# Substitutions in a minibinder against a DUF1844 protein

The target was a bacterial DUF1844 domain-containing protein, possibly one domain of it.

Target sequence: MSDKTDPAMLPEVTFSTFVLSLASSALVHLGEVPNPETGSVACNEVLARNAIDVLTMLDDKTRNGLTPEESKLIRDVLYELRMKFVARS

Starting minibinder, 71 residues: MSLEDLLRLIIFMTGFFLALKIGKKLIEDDDDDDEGSPLAKRFKEFYKKHGKNEDKYMNYLKKELIKELKK

Here is the predicted structure of the unmutated complex.
């Protein structure tokens, strides 16, 4: 307990950090970003939809708990991801 | 740290590192703000804020994972 072993060894976890983490996963599954390993692009609609659904649930459950900046972030992210999802159909 | 806590951390940090790679790539490919989307701008900002600590975070996770695997 007195072993204050470093929150600084890891990034602070904020709503914005979490949302961008999920958005990045969605972008990989949408084929918008290459696989980090080889630059190969792979679209997996099921996983892309899942990531968008998680973000949608977060937006719904946090509707009244977000700062204006957080609300704008998740709504901008969802808008762009949904547009990319439809475009990949 | 318990195995469950470590797994939760790894899952979160996987997305975190991916977001850093996206932001780094966007900055390296082009530094002239040609606008992509608001999302691209946010990834660039994310990398600028957290990117210099990427190795520190990665090394901490590797150390914890190795420790858990050795038990």
């Amino acid at each position: 307990m007195s072993d204050k072993t470093d929150p600084a060894m890891l990034p602070e976890v904020t709503f914005s950090t979490f949302v961008l983490s999920l958005a990045s996963s969605a972008l990989v599954h949408l084929g918008e970003v290459p696989n980090p390993e080889t630059g190969s692009v792979a679209c997996n609609e099921v996983l892309a939809r899942n990531a968008i659904d998680v973000l949608t649930m977060l937006d719904d459950k946090t509707r009244n708990g977000l700062t204006p900046e957080e609300s704008k972030l998740i709504r901008d992210v969802l808008y762009e991801l949904r547009m990319k999802f439809v475009a990949r159909s | 740290m318990s195995l469950e806590d470590l797994l939760r951390l790894i899952i979160f940090m996987t997305g975190f590192f991916l977001a850093l790679k996206i932001g780094k790539k966007l900055i390296e490919d082009d530094d002239d703000d040609d606008e992509g989307s608001p999302l691209a701008k946010r990834f660039k900002e994310f990398y600028k804020k957290h990117g210099k600590n990427e190795d520190k975070y990665m090394n901490y996770l590797k150390k914890e994972l190795i420790k858990e695997l050795k038990k």

The target's site comprised two helical stretches, Thr17 to Val28 and Lys72 to Leu81, and loop residues including Pro7 to Pro11, Val33 and Pro36. All structures and binding outcomes here were predicted, and none was measured. A script made each mutant from the best binder so far, called the template.

1. Arginine 42, in the binder's second helix, was changed to tyrosine. The starting design had no reliable pose from which to read contacts. The mutant complex was predicted to be tighter, and the mutant became the template. Tyr42 lay against target Leu20, Leu73 and Asp76 and hydrogen-bonded to Asp76. Its ring probably covered the leucines while its hydroxyl satisfied the acid.

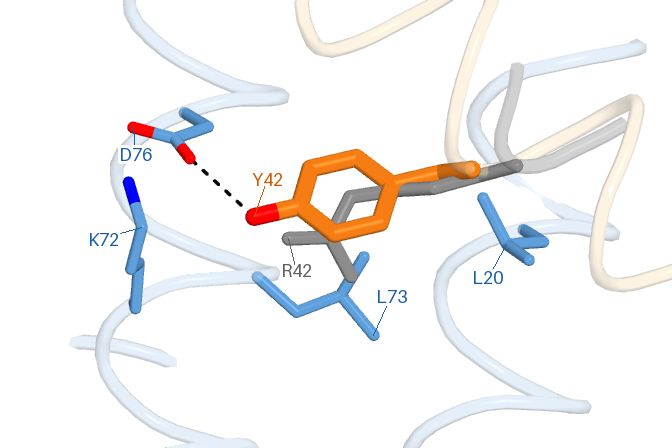
Arginine 42 (old side chain, gray) to tyrosine (new, orange), with target Leu20, Lys72, Leu73 and Asp76 (blue). Only one of the repeated predictions is pictured each time, with dashes for its possible hydrogen bonds; only those that persist from model to model count as bonds in the text.

2. Leucine 18, touching target Ser24, Val28 and Pro36, was changed to isoleucine, and lysine 56, touching target Met9, to glutamine. The complex was predicted to form more readily, and both substitutions were kept. Ile18 retained the same partners, Gln56 hydrogen-bonded to the target's Ala8 backbone, and binder Phe12 reached target Ser21. Neither substitution could be credited alone.

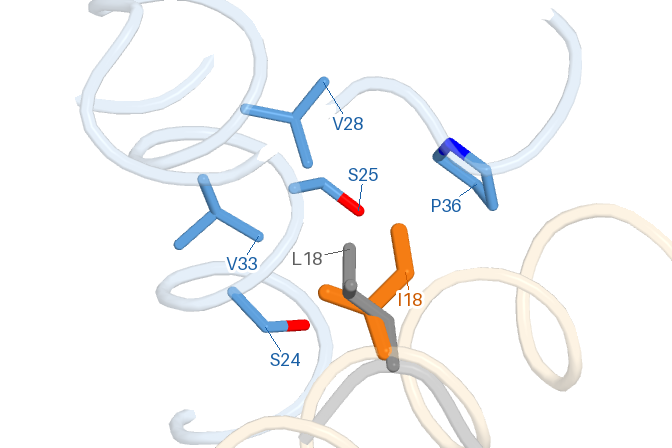
Leucine 18 to isoleucine, with target Ser24, Val28 and Pro36.

3. Tyrosine 42, which engaged target Leu20, Leu73 and Asp76, was returned to arginine. The binder was predicted to hold the target less firmly, so tyrosine stayed. Arg42 touched Leu73 and formed a salt bridge with Asp76 but missed Leu20. Charge pairing apparently could not replace the ring's packing.

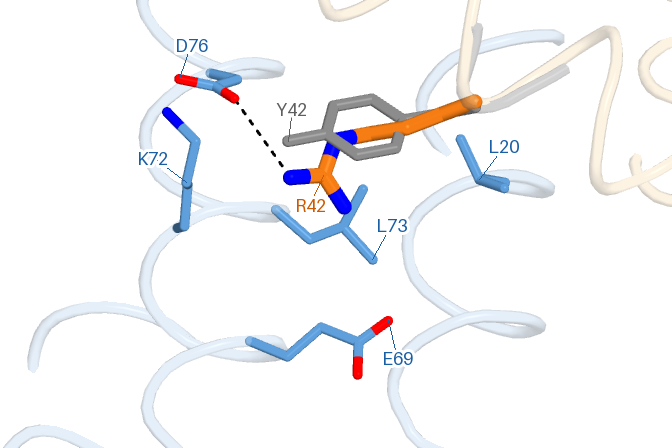
Tyrosine 42 to arginine, with target Leu20, Leu73 and Asp76.

4. Methionine 13 was changed to isoleucine, leucine 39 to arginine and phenylalanine 46 to tyrosine. On the target, the first had touched Pro11, the second Val77 and Glu80, and the third Thr17 and Leu20. The predicted effect was strongly unfavorable, and the template stood. No reliable pose remained. Burying a charge at position 39 may have been costly, but that substitution was not isolated.

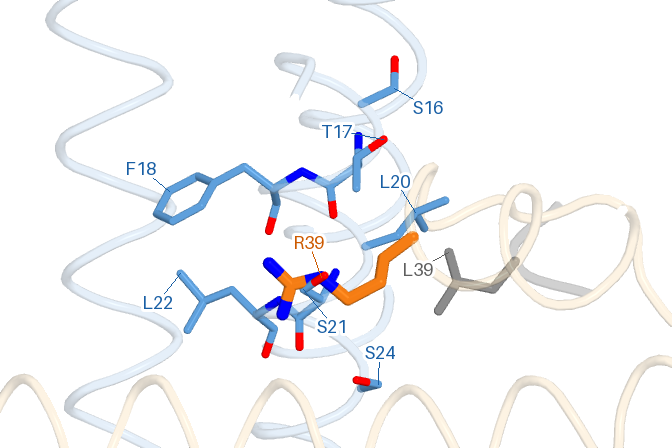
Leucine 39 to arginine, overlaid on the template's pose, with target Thr17, Leu20, Ser21 and Ser24.

5. Phenylalanine 46, resting on target Thr17 and Leu20, was changed to methionine. The modelled complex was about as tight as before, and phenylalanine stayed. Met46 reached both partners, suggesting that a flexible nonpolar chain could stand in for the ring in this template.

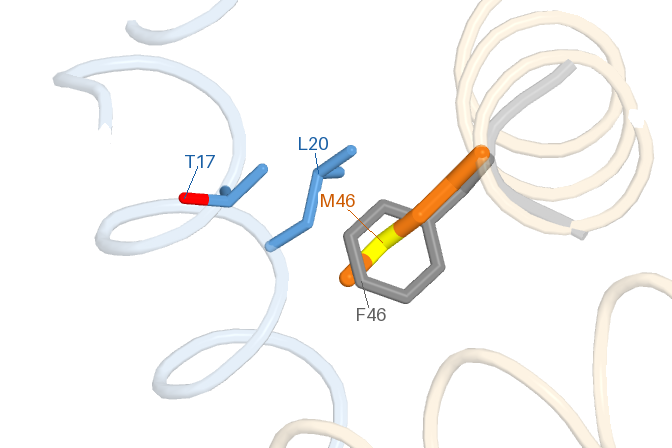
Phenylalanine 46 to methionine, with target Thr17 and Leu20.

6. Phenylalanine 16, on target Pro11 and Thr17, was changed to tyrosine, along with tyrosine 57 to tryptophan and tyrosine 60 to arginine. Both original tyrosines had touched target Met9 and Leu10, and Tyr57 also Pro11. The complex was predicted to form less readily, and the mutant was dropped. Tyr16 and Trp57 kept their partners and added backbone hydrogen bonds, but Arg60 and binder Leu9 lost Leu10. Uncovering that target leucine may have outweighed the gains.

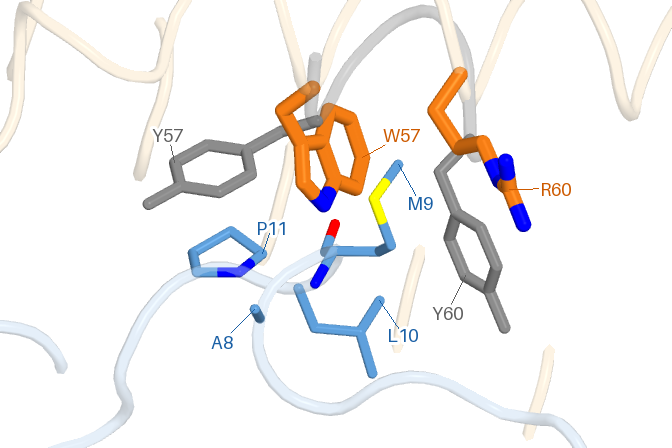
Tyrosine 57 to tryptophan and tyrosine 60 to arginine, with target Ala8 to Pro11.

7. Arginine 8, without a steady contact, was changed to proline, phenylalanine 16, on target Pro11 and Thr17, to tyrosine, and glutamine 56, bonded to the target's Ala8 backbone, to arginine. The binder was predicted to hold more firmly, and all three were kept. Arg56 preserved the bond and added packing against target Ala8 and Met9, while binder Tyr16 and Phe12 gained backbone hydrogen bonds to target Ser21. Fuller coverage of the loop plausibly helped.

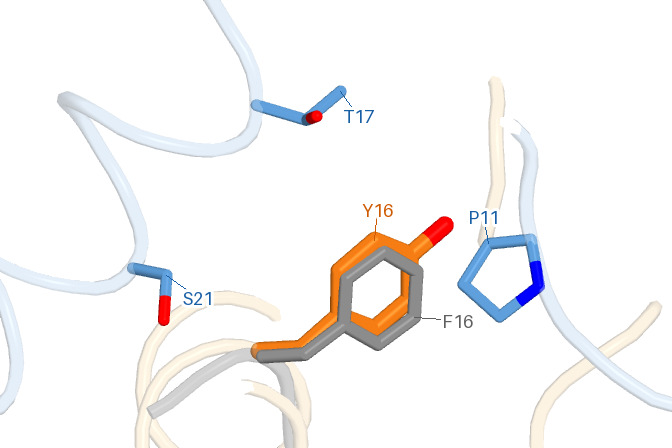
Phenylalanine 16 to tyrosine, with target Pro11, Thr17 and Ser21.

8. This mutant combined isoleucine 18 to asparagine, serine 37 to histidine, arginine 56 to leucine and tyrosine 57 to phenylalanine. Ile18 had touched target Ser24, Val28 and Pro36, Ser37 had hydrogen-bonded to target Glu80, and the others had lined the target's Ala8 to Pro11. The computed effect was highly unfavorable, and none was kept. Phe57 held its contacts, but Asn18 retained only Pro36, His37 had no steady partner, and Leu56 lost Ala8. Lost packing and hydrogen bonds probably both contributed.

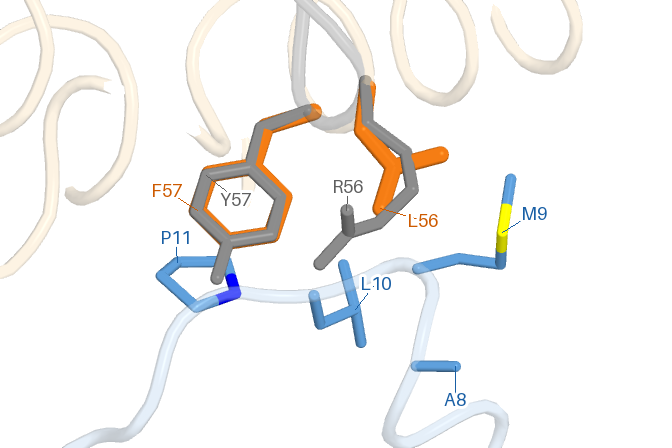
Tyrosine 57 to phenylalanine and arginine 56 to leucine, with target Ala8 to Pro11.

9. Alanine 19, which only grazed target Leu20 and Ser24, was changed to glutamate. The complex was predicted to be far looser, so alanine stayed. No dependable pose emerged. There was probably neither room nor a compensating charge for a carboxylate here.

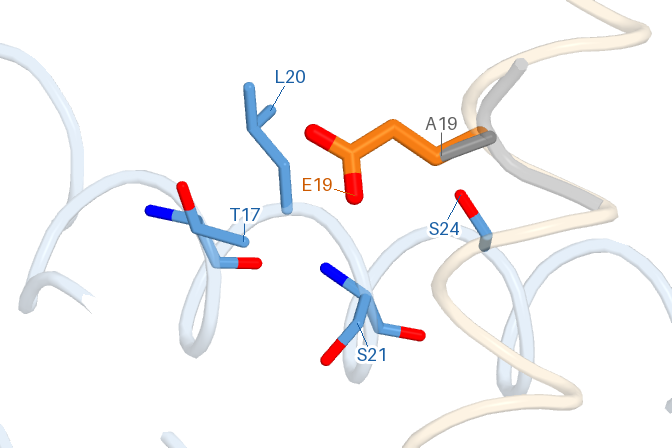
Alanine 19 to glutamate, with target Thr17, Leu20, Ser21 and Ser24.

10. Isoleucine 18, against target Ser24, Val28 and Pro36, was changed to valine. The complex was predicted to form about as readily, and the template stood. Val18 reached all three partners, so isoleucine's extra carbon seemed dispensable.

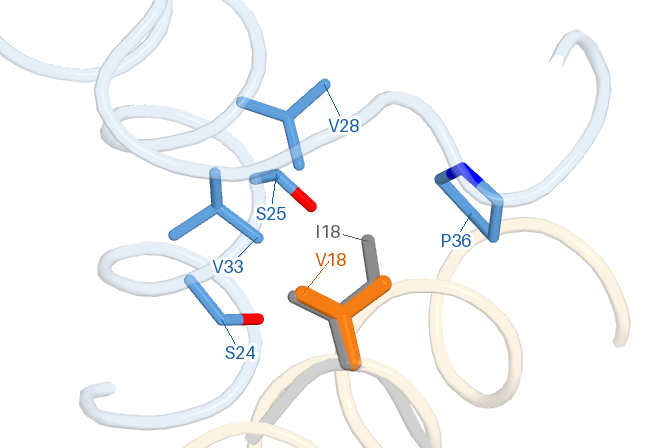
Isoleucine 18 to valine, with target Ser24, Val28 and Pro36.

11. Phenylalanine 46, on target Thr17 and Leu20, was changed to tyrosine. The modelled binder held less firmly and was set aside. Tyr46 kept both contacts, but binder Tyr16 lost Thr17. The added hydroxyl may have crowded that neighbor or been buried without a partner.

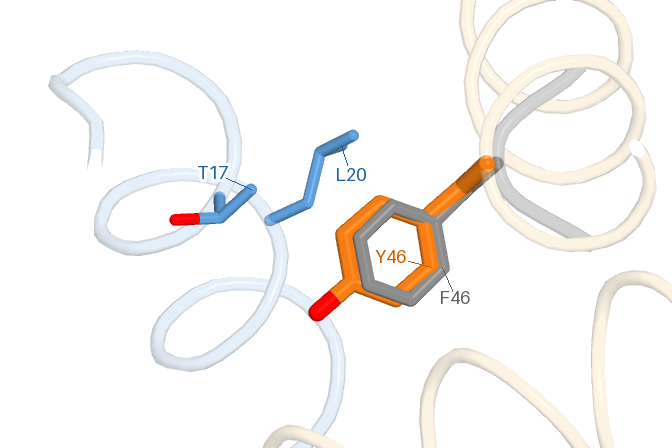
Phenylalanine 46 to tyrosine, with target Thr17 and Leu20.

12. Leucine 9, on target Leu10, was changed to isoleucine, and phenylalanine 43, on target Leu20, Ser24 and Leu27, to leucine. Aspartates 29 and 33, without steady contacts, became glutamates. The predicted effect was favorable, and all four entered the template. Ile9 kept Leu10, the glutamates stayed free, and Leu43 only brushed its partners. Binder Met13 gained target Leu10, while binder Leu39 traded target Val77 for Leu27 and a backbone hydrogen bond to Glu80. A smaller residue 43 perhaps let the helices resettle.

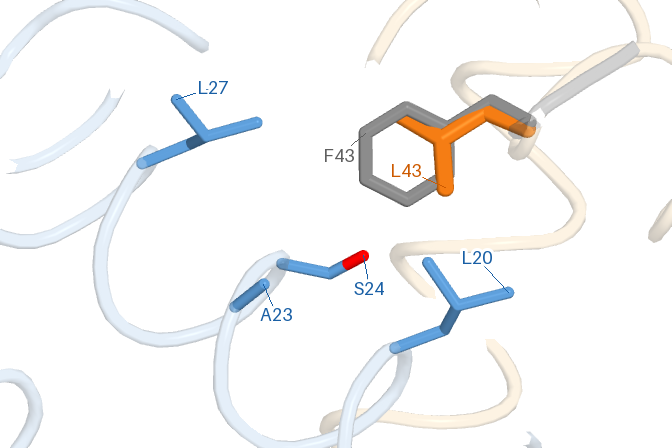
Phenylalanine 43 to leucine, with target Leu20, Ala23, Ser24 and Leu27.

13. Isoleucine 9, on target Leu10, and isoleucine 18, on target Ser24, Val28 and Pro36, were changed to leucine. Glycine 51, without a steady partner, and arginine 56, then on target Pro7 and Ala8, were changed to lysine. The complex was expected to form less readily, and the template stood. The leucines kept their contacts, Lys51 found none, and Lys56 exchanged Pro7 for Met9. Binder Phe12 lost target Ser21, but gains elsewhere left the cause unclear.

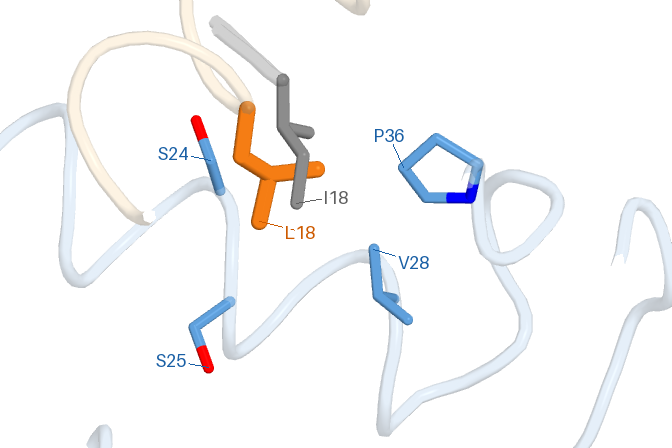
Isoleucine 18 to leucine, with target Ser24, Ser25, Val28 and Pro36.

14. Phenylalanine 46, still on target Thr17 and Leu20, was again changed to methionine. The binder was now predicted to hold less firmly, so phenylalanine stayed. Met46 kept both partners, but binder Phe12 lost Thr17 and its hydrogen bond to target Ser21. Tolerance of methionine apparently depended on its surroundings, perhaps on the ring since removed from position 43.

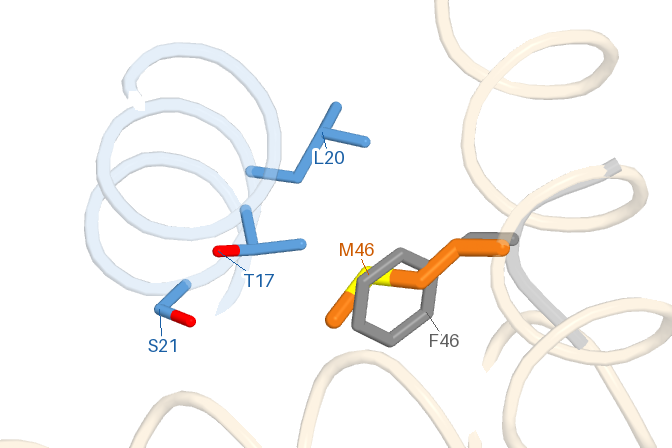
Phenylalanine 46 to methionine, with target Thr17, Leu20 and Ser21.

15. Tyrosine 16, engaging target Pro11 and Ser21, was changed to phenylalanine, and tyrosine 42, on target Leu20, Leu73 and Asp76, to histidine. The computed effect was unfavorable, and neither was kept. Phe16 retained its contacts and added target Thr17, while His42 still hydrogen-bonded to Asp76 but missed Leu20. That gap, also seen with arginine, was a plausible cause.

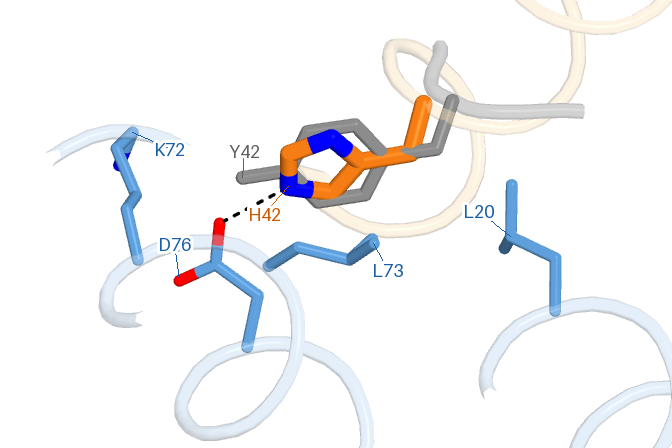
Tyrosine 42 to histidine, with target Leu20, Leu73 and Asp76.

16. Glycine 36, a binder loop residue without a steady contact, was changed to methionine. The complex was predicted to be tighter, and the mutant became the template. Met36 had no lasting partner either, although binder Leu43 settled against target Leu20. The contacts gave no direct explanation, but a less flexible loop may have helped.

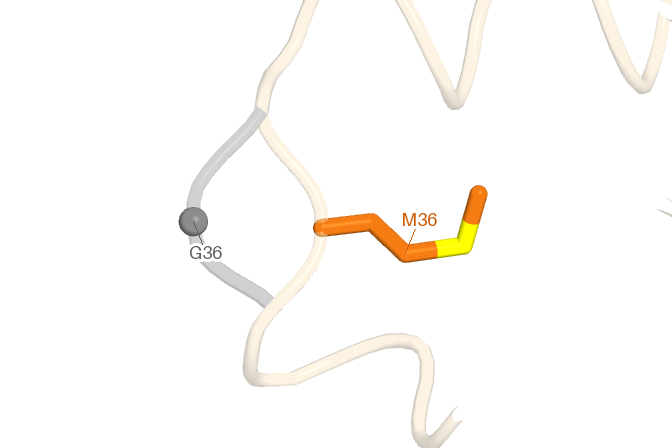
Glycine 36 to methionine, with the earlier binder overlaid on the mutant's pose.

17. Isoleucine 22, on target Val33, was changed to histidine, and phenylalanine 46, on target Thr17 and Leu20, to serine. The complex was predicted to form far less readily, and both were discarded. His22 still touched Val33, whereas Ser46 scarcely reached Leu20. Removing the ring probably left a cavity, though histidine may have shared the cost.

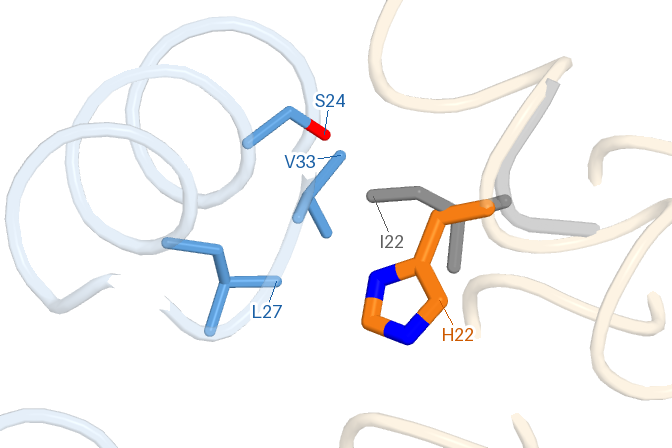
Isoleucine 22 to histidine, with target Ser24, Leu27 and Val33.

The best design was mutant 16, which had a confidently modelled interface and was predicted to bind far better than the start.

Final sequence: MSLEDLLPIIIFMTGYFIALKIGKKLIEEDDDEDEMSPLAKYLKEFYKKHGKNEDRYMNYLKKELIKELKK

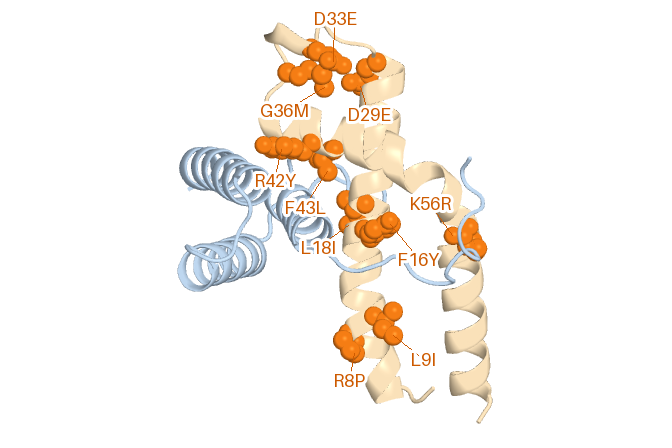
The final complex, with the target pale blue, the binder pale orange and side chains differing from the start as orange spheres.

The predictions favored nonpolar coverage of the target, supported by hydrogen bonds. Around target Leu20, they preferred tyrosine at binder position 42, which also bonded to target Asp76, and phenylalanine at 46. Binder Phe12 and Tyr16 engaged target Thr17 and Ser21, isoleucine or valine at 18 suited target Val28 and Pro36, and binder Ile22 covered target Val33. Binder Ile9, Met13, Arg56, Tyr57, Tyr60 and Leu61 lined the target's Pro7 to Pro11 loop, while binder Ser37 and Leu39 bonded to target Glu80, although none of these was tested alone.

The predictions disfavored glutamate in place of the small Ala19, arginine at 42, and tyrosine or, in the later template, methionine at 46. Polar or charged replacements at 18, 22, 39, 46 and 60 also fared poorly when combined with other substitutions, so their individual costs remained uncertain.